# A nanobody against Nitrospira single-stranded DNA-binding protein

The target is single-stranded DNA-binding protein from Nitrospira: MTYAHVELVGRVATTPVCAAVGARRVTNLRVAIDRPIQATRPGHTPPLFLSVCIWDHALDHQLPSLTKGQTVKVTGRLDTRTSAHTGLTYTHVVTDHIELMPPEVHRRAA

The starting nanobody, numbered sequentially along the chain: QVQLQESGGGLVQAGGSLRLSCAASGSISDDDIVGWYRQAPGKQREFVAISYDGKTWYAGSVKGRFTISRDNAKNTVYLQMNSLEPEDTAVYYCNVMDAAPDYWGQGTQVTVSA

Folding the sequences together gives this model.
């Protein structure tokens, strides 16, 4: 048996977009994930920006609305999607579970 | 849906400078992920510069020569290109990352002659 399961912690990097698909709803967003320091070339490596989709069954009704800048923990599976606009195939996370992470202690907030 | 329009490309001699502009038609917030990419004939589109969360990143081949900037009041992203080299010849694309899919402009041609 083979599978690709994901657990990530990152910041909501785009305004979540929610759309109706038949009787269900899907929310799409990007999550920014800082690269590990050992994977970073000096000055050249931006955050990993992953596409995440969240079907209504994966949203806890008690979860506050997601907004940019919030830190989230997402678990789910990797899958591919082809953009109708560009024709390009990309990898995204299909969410099984998402939760807000507690605010980090500000390290040197000015 | 955001629509993007690049401008400012053209023909320039090596060592010259150009400033590319990308005008956005939609609501782009201060924190949106914006970038410049380029594609030379026969090559894959490659990352040039990204601006996100008050920080910027550049491809190694352009660092020190190119500068991404924003004028959020005008919904415009810029790429200042200095010390241009023939290998910088490409179509340059503006990009705004949204939930899915990305938004791309139509591109502007930059040609650097020896």

All structures and binding outcomes here come from prediction, not measurement.

## Y52Q, A99V and D102K

In the starting design, CDR2's Y52 rests against target A13, A32 and F49. In CDR3, A99 touches target V17, N28 and L29 and hydrogen-bonds through its backbone to R30, with which D102 forms a salt bridge.

Predicted binding is reduced. V99 keeps alanine's contacts, but Q52 trades aromatic packing for a hydrogen bond to target R11, and K102 gives up the salt bridge. Either loss could contribute.

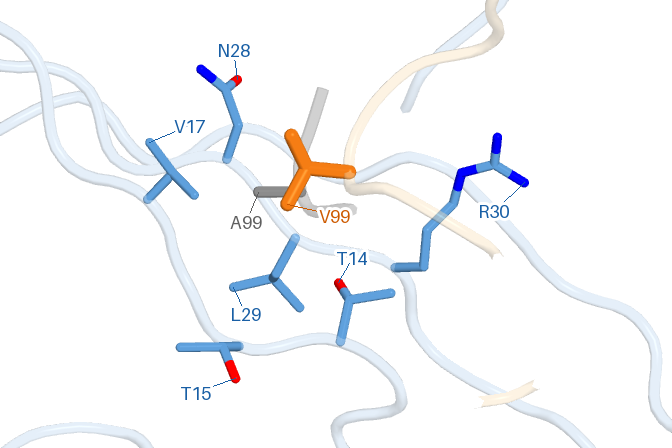
A99V near target V17, N28, L29 and R30, with the old side chain gray, the new one orange and target residues blue. Only one of the repeated predictions is pictured each time, with dashes for its possible hydrogen bonds; the text goes by what most predictions agree on, which may be fewer bonds.

## D98N and D102S

Both changes remove a CDR3 charge. D98 contacts target R30 through its backbone, and D102 through its carboxylate.

Predicted binding is essentially unchanged, and the starting design remains the current lead. N98 preserves the backbone bond, while S102 only grazes R30. The salt bridge seems dispensable here, although new contacts from binder D31 to target T14 and T15 may compensate.

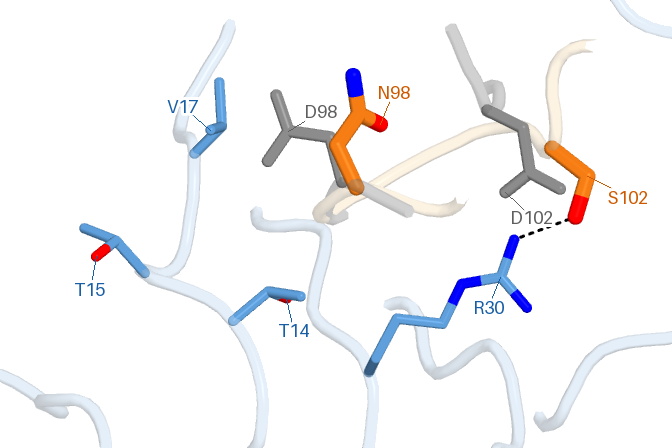
D98N and D102S with target T14, T15, V17 and R30.

## A99D and D102I

A99 sits against the target's V17, N28 and L29, and both it and D102 bond to target R30.

The variant comes out behind in the prediction. D99 retains only the V17 contact, and I102 leans on R30 without pairing with its charge. A carboxylate probably suits the partly nonpolar site at 99 poorly.

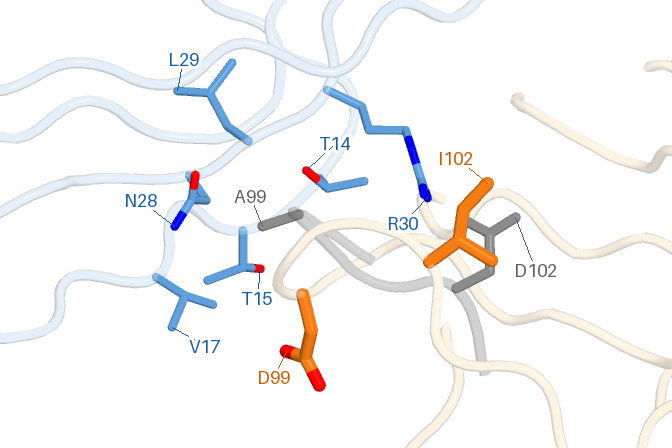
A99D and D102I beside target V17, N28, L29 and R30.

## I33L, D53Q and A100V

CDR1's I33 lies against target F49, CDR2's D53 brushes target R11, and CDR3's A100 touches target Y90.

Together the changes are computed to be unfavorable. L33 still meets F49 and V100 adds target N28, but Q53 finds no lasting partner. Binder Y52 also loses target A13, and D102 loses its salt bridge, so the cost may lie in small shifts across the interface.

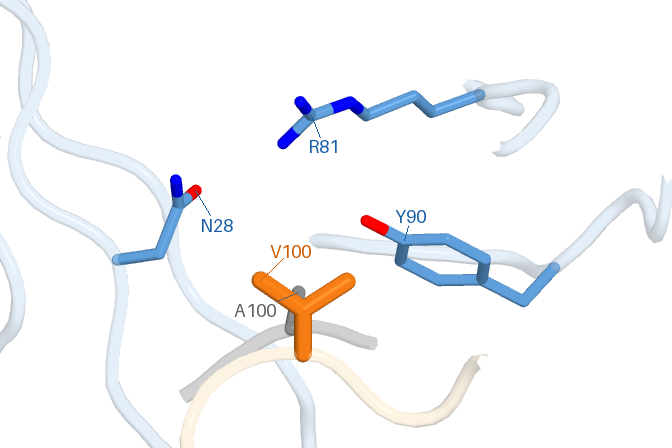
A100V among target N28, R81 and Y90.

## M97T and A99T

M97, at the start of CDR3, lies across target R30 and F49. A99 anchors its backbone to the same arginine.

This pair is predicted to weaken binding. T97 hydrogen-bonds to R30 but no longer reaches F49, and R30 loses its bonds to binder positions 98, 99 and 102. Two branched, polar side chains may keep the loop from lying properly along the target strand.

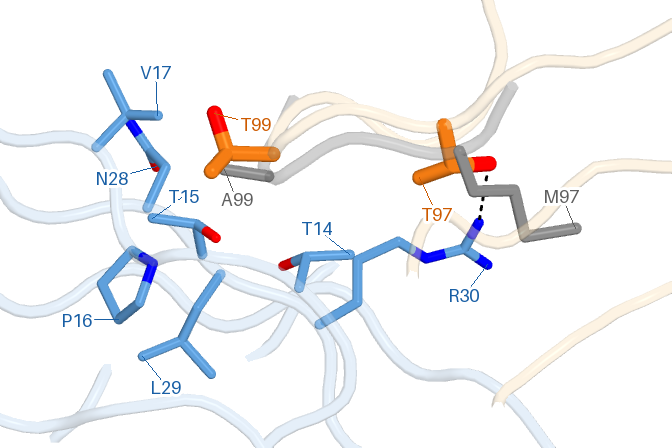
M97T and A99T near target V17, N28, L29 and R30.

## W57L, A100L and P101E

CDR2's W57 covers the target loop at T45, P46 and P47 and hydrogen-bonds to the T45 backbone. In CDR3, A100 touches target Y90, while P101 scarcely reaches target S83.

Predicted binding is improved, and this variant becomes the current lead. L57 keeps only P46, but L100 meets target N28 and makes a backbone bond to R81. E101 hydrogen-bonds to target S83 and Y90 and, through its backbone, to R30. Replacing proline frees a backbone NH and adds a polar side chain, a plausible source of the gain, though the three changes are not separated.

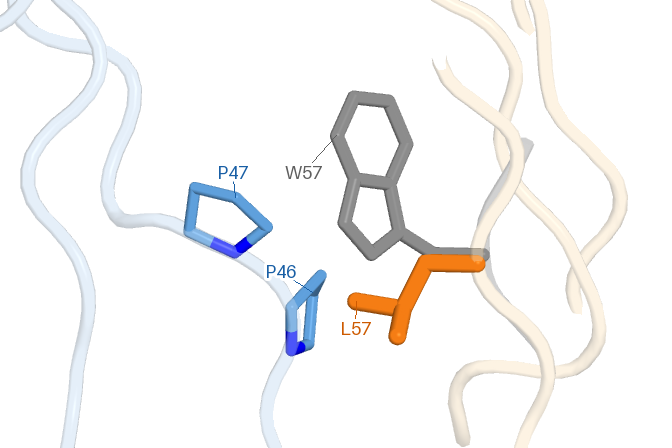
W57L beside target P46 and P47, with the old binder superimposed on the new pose.

## G54R, K55D and D98T

In CDR2, G54 has no stable target contact, and K55 puts a positive charge near target R11. CDR3's D98 makes a backbone bond to target R30.

The combination is predicted to stabilize the complex, and all three changes carry forward. D55 forms a salt bridge with R11, while T98 keeps the backbone bond and R54 has no consistent partner. Turning repulsion into attraction at 55 is the likeliest explanation.

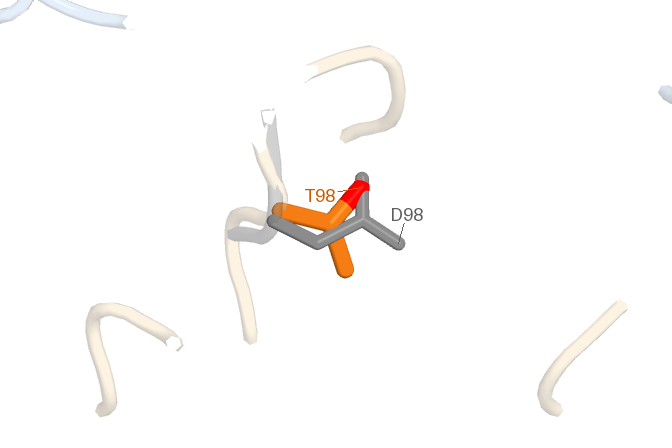
D98T, with no target residue close enough to be drawn.

## D55K, Y58R and L100F

The current lead's D55 pairs with target R11, and its CDR2 neighbor Y58 skims target H44. L100 contacts target N28 and R81.

These changes are computed to be unfavorable. F100 keeps leucine's contacts and adds packing on R81, and R58 stays marginal. K55 again faces R11 with a like charge, which probably outweighs anything the larger ring offers.

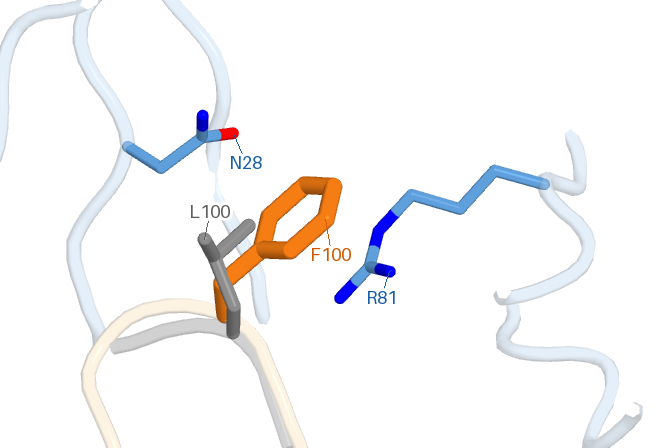
L100F next to target N28 and R81.

## Y58T, M97I and L100I

Y58 is at the fringe of the interface, M97 rests on target F49, and L100 meets target N28 and R81.

The prediction puts this variant about level with the current lead, which stays. T58 makes no lasting contact, I97 touches both F49 and target R30, and I100 keeps the R81 backbone bond but loses N28. Binder D55's salt bridge also disappears, suggesting that avoiding repulsion at target R11 matters more than that particular pairing.

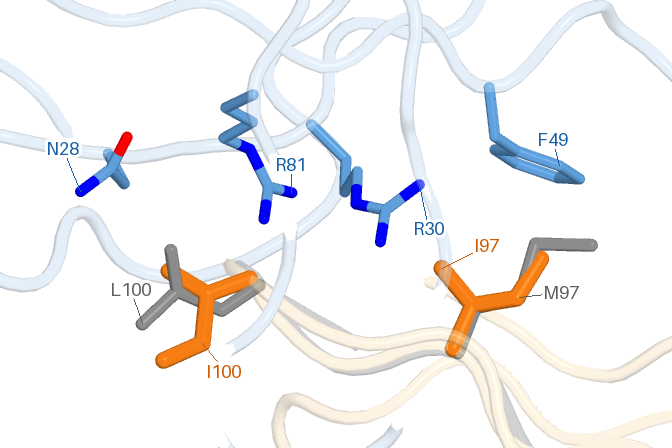
M97I and L100I with target N28, R30, F49 and R81.

## A99V and D102F

A99 now touches target V17 and bonds to R30. D102 pairs with R30 and also holds target Y90 through packing and a backbone hydrogen bond.

Predicted binding is reduced. V99 touches more of the target, adding N28 and L29, but loses its backbone bond. F102 keeps only the Y90 packing. The added nonpolar contact apparently cannot replace the lost polar bonds.

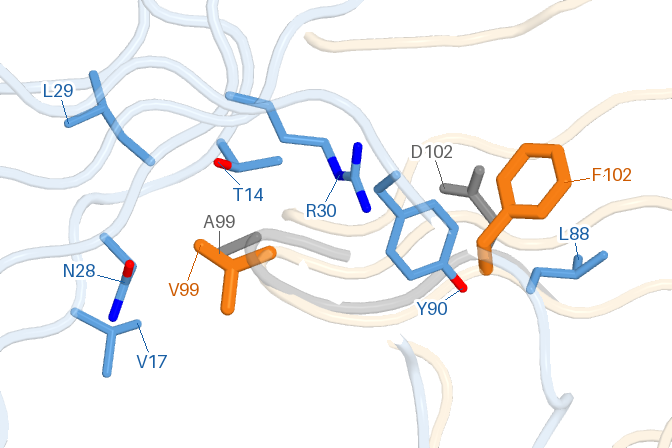
A99V and D102F near target V17, N28, R30 and Y90.

## A99V and D102T

The same two residues, A99 against target V17 and R30 and D102 against R30 and Y90, change again, this time with a small polar residue at 102.

The pair is predicted to destabilize the complex. T102 hydrogen-bonds to R30 and binder E101 gains a salt bridge with target R81, yet V99 again lacks its backbone bond and 102 leaves Y90. Crowding at 99 is a reasonable suspect, though that position never changes alone.

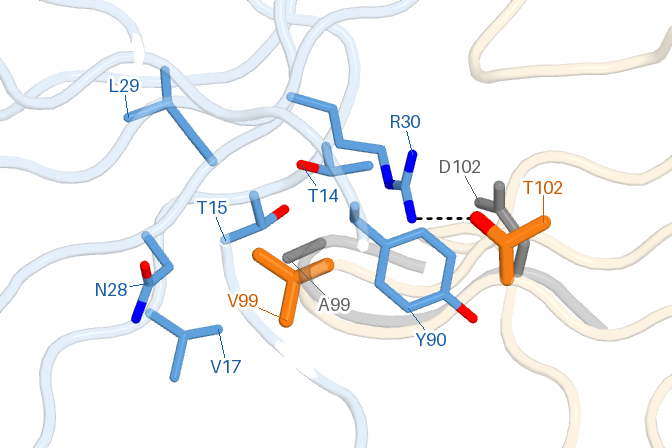
A99V and D102T near target V17, L29, R30 and Y90.

## T98D, L100V and E101P

T98 and E101 both make backbone bonds to target R30. E101 also bonds to target S83 and Y90, and L100 contacts N28 and R81.

The variant comes out far behind in the prediction. D98 keeps its bond, but V100 switches its backbone bond from R81 to R30, and P101 merely rests on Y90. Binder D102 loses Y90 as well. Proline has no backbone NH and no polar side chain, so it probably disrupts this whole network.

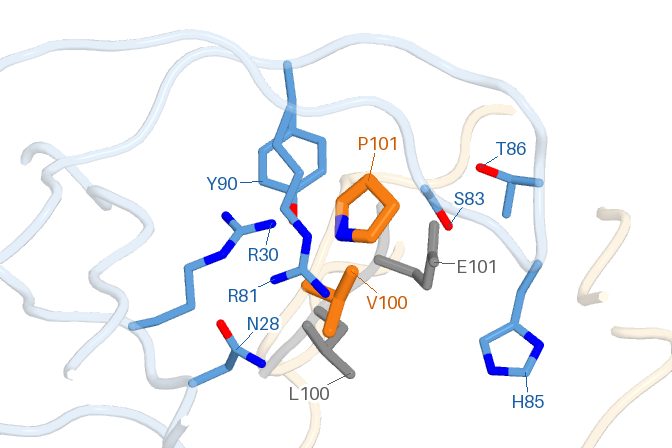
L100V and E101P among target N28, R30, R81, S83 and Y90.

## D30V and T98A

The binder's D30, in CDR1, makes a backbone bond to target K68. T98 makes one to target R30.

The changes are predicted to strengthen binding, giving a new current lead. A98 keeps its bond, while V30 has no persistent target contact. Binder D31 takes over the K68 backbone bond, and D32 replaces it at target T15 while also touching T14. The benefit may come from this resettling of CDR1, but the contacts do not clearly explain it.

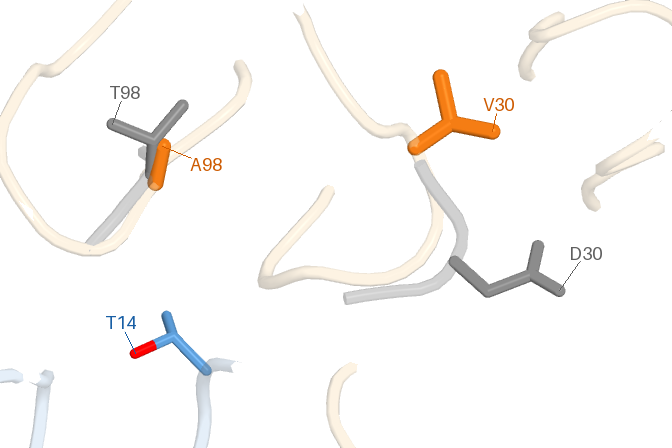
D30V and T98A, with target T14.

## V30D, D55K and L100A

Binder V30 has no steady partner, D55 pairs with target R11, and L100 contacts target N28 and R81.

Predicted binding is sharply reduced. With D30 back, binder D31 and D32 lose their newly gained contacts, and K55 once more confronts R11. A100 keeps both of leucine's contacts, though with less surface to bury. Charge repulsion and the CDR1 reversal probably both contribute.

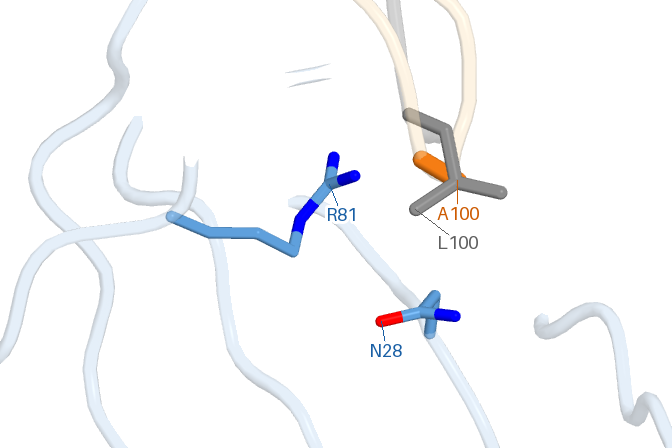
L100A beside target N28 and R81.

## L57E, M97L and E101Y

L57 rests on target P47 and M97 on target F49. E101 bonds to target R30, S83 and Y90.

This set is computed to be strongly unfavorable. L97 keeps F49, but E57 brings a negative charge near target D34. Y101 retains the R30 backbone bond and touches target H85, while giving up S83 and Y90. Binder L100 and D102 also lose their backbone bonds. Since 101 still bonds to R30, the result suggests that glutamate's side chain matters too, although repulsion at 57 may share the blame.

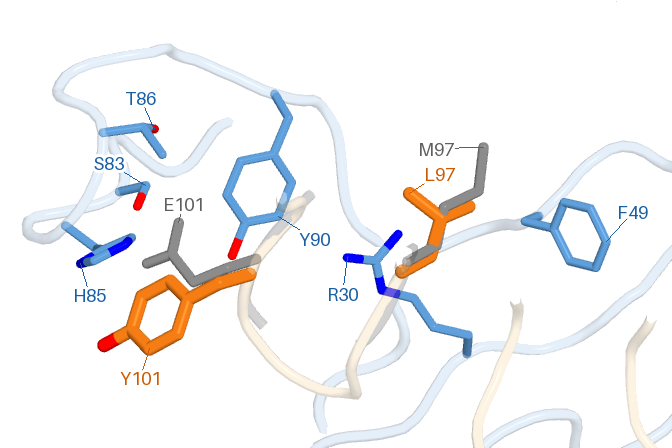
M97L and E101Y with target R30, F49, S83, H85 and Y90.

## I33N, I50P and D102E

I33 nestles among target A13, T14, R30 and F49. CDR2's I50 touches target P46 and F49, and D102 holds R30 and Y90.

The variant is predicted to weaken binding greatly. Its placement on the target is too uncertain for contacts to be read. Asparagine would put a polar group in a nonpolar cluster and proline could distort the binder's strand, but both explanations are conjecture.

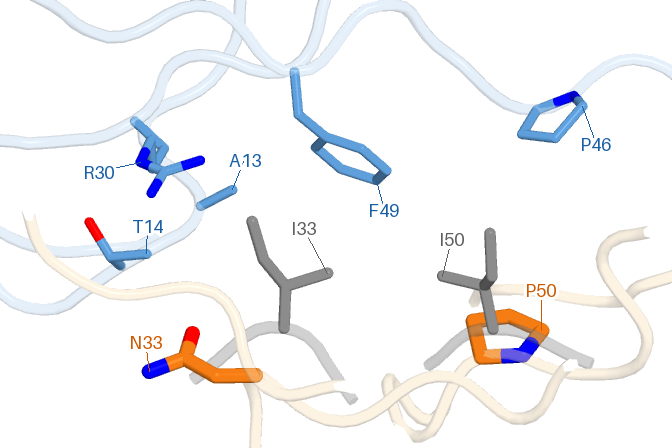
I33N and I50P near target A13, T14, R30, P46 and F49, with the variant superimposed on the earlier design's pose.

## What the predictions favor

The best design carries D30V, G54R, K55D, W57L, D98A, A100L and P101E. It has a confidently modelled interface and comes out far ahead of the start in the prediction.

Its sequence is: QVQLQESGGGLVQAGGSLRLSCAASGSISVDDIVGWYRQAPGKQREFVAISYDRDTLYAGSVKGRFTISRDNAKNTVYLQMNSLEPEDTAVYYCNVMAALEDYWGQGTQVTVSA

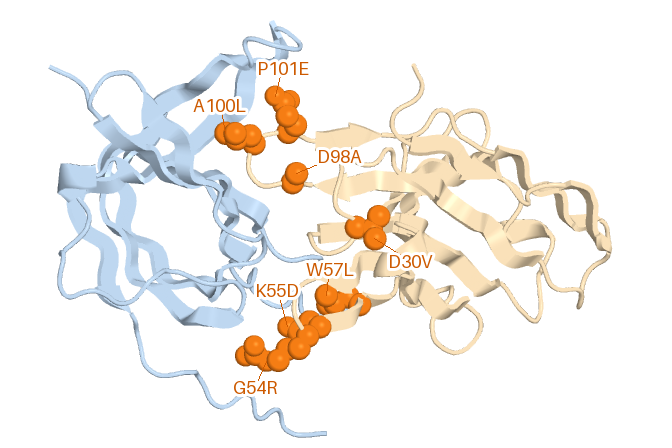
The final complex, with the target pale blue, the binder pale orange and side chains that differ from the start as orange spheres.

The predictions favor a CDR3 that lies along target R30, making backbone bonds from binder positions 98, 99 and 101. Position 98 accepts several side chains, with alanine in the best design. Position 99 appears to need alanine's small size, since every variant with something larger falls behind. Leucine or isoleucine suits 100, and glutamate at 101 reaches target S83 and Y90. Aspartate at 102 links R30 and Y90, although serine is tolerated in the starting background.

Around target F49, P46 and P47, the models favor nonpolar or aromatic side chains at binder positions 33, 47, 50, 52, 57 and 97. Target R11 is best met by the acidic binder residues D53 and D55, though R54 is tolerated nearby. In CDR1, D31 pairs with target K68 and D32 engages T14 and T15.

The choices to avoid are lysine at 55, proline or tyrosine at 101, bulk at 99, and polar or charged residues in the nonpolar cluster. Every variant combines several changes, so these preferences remain inferences from the predicted pattern.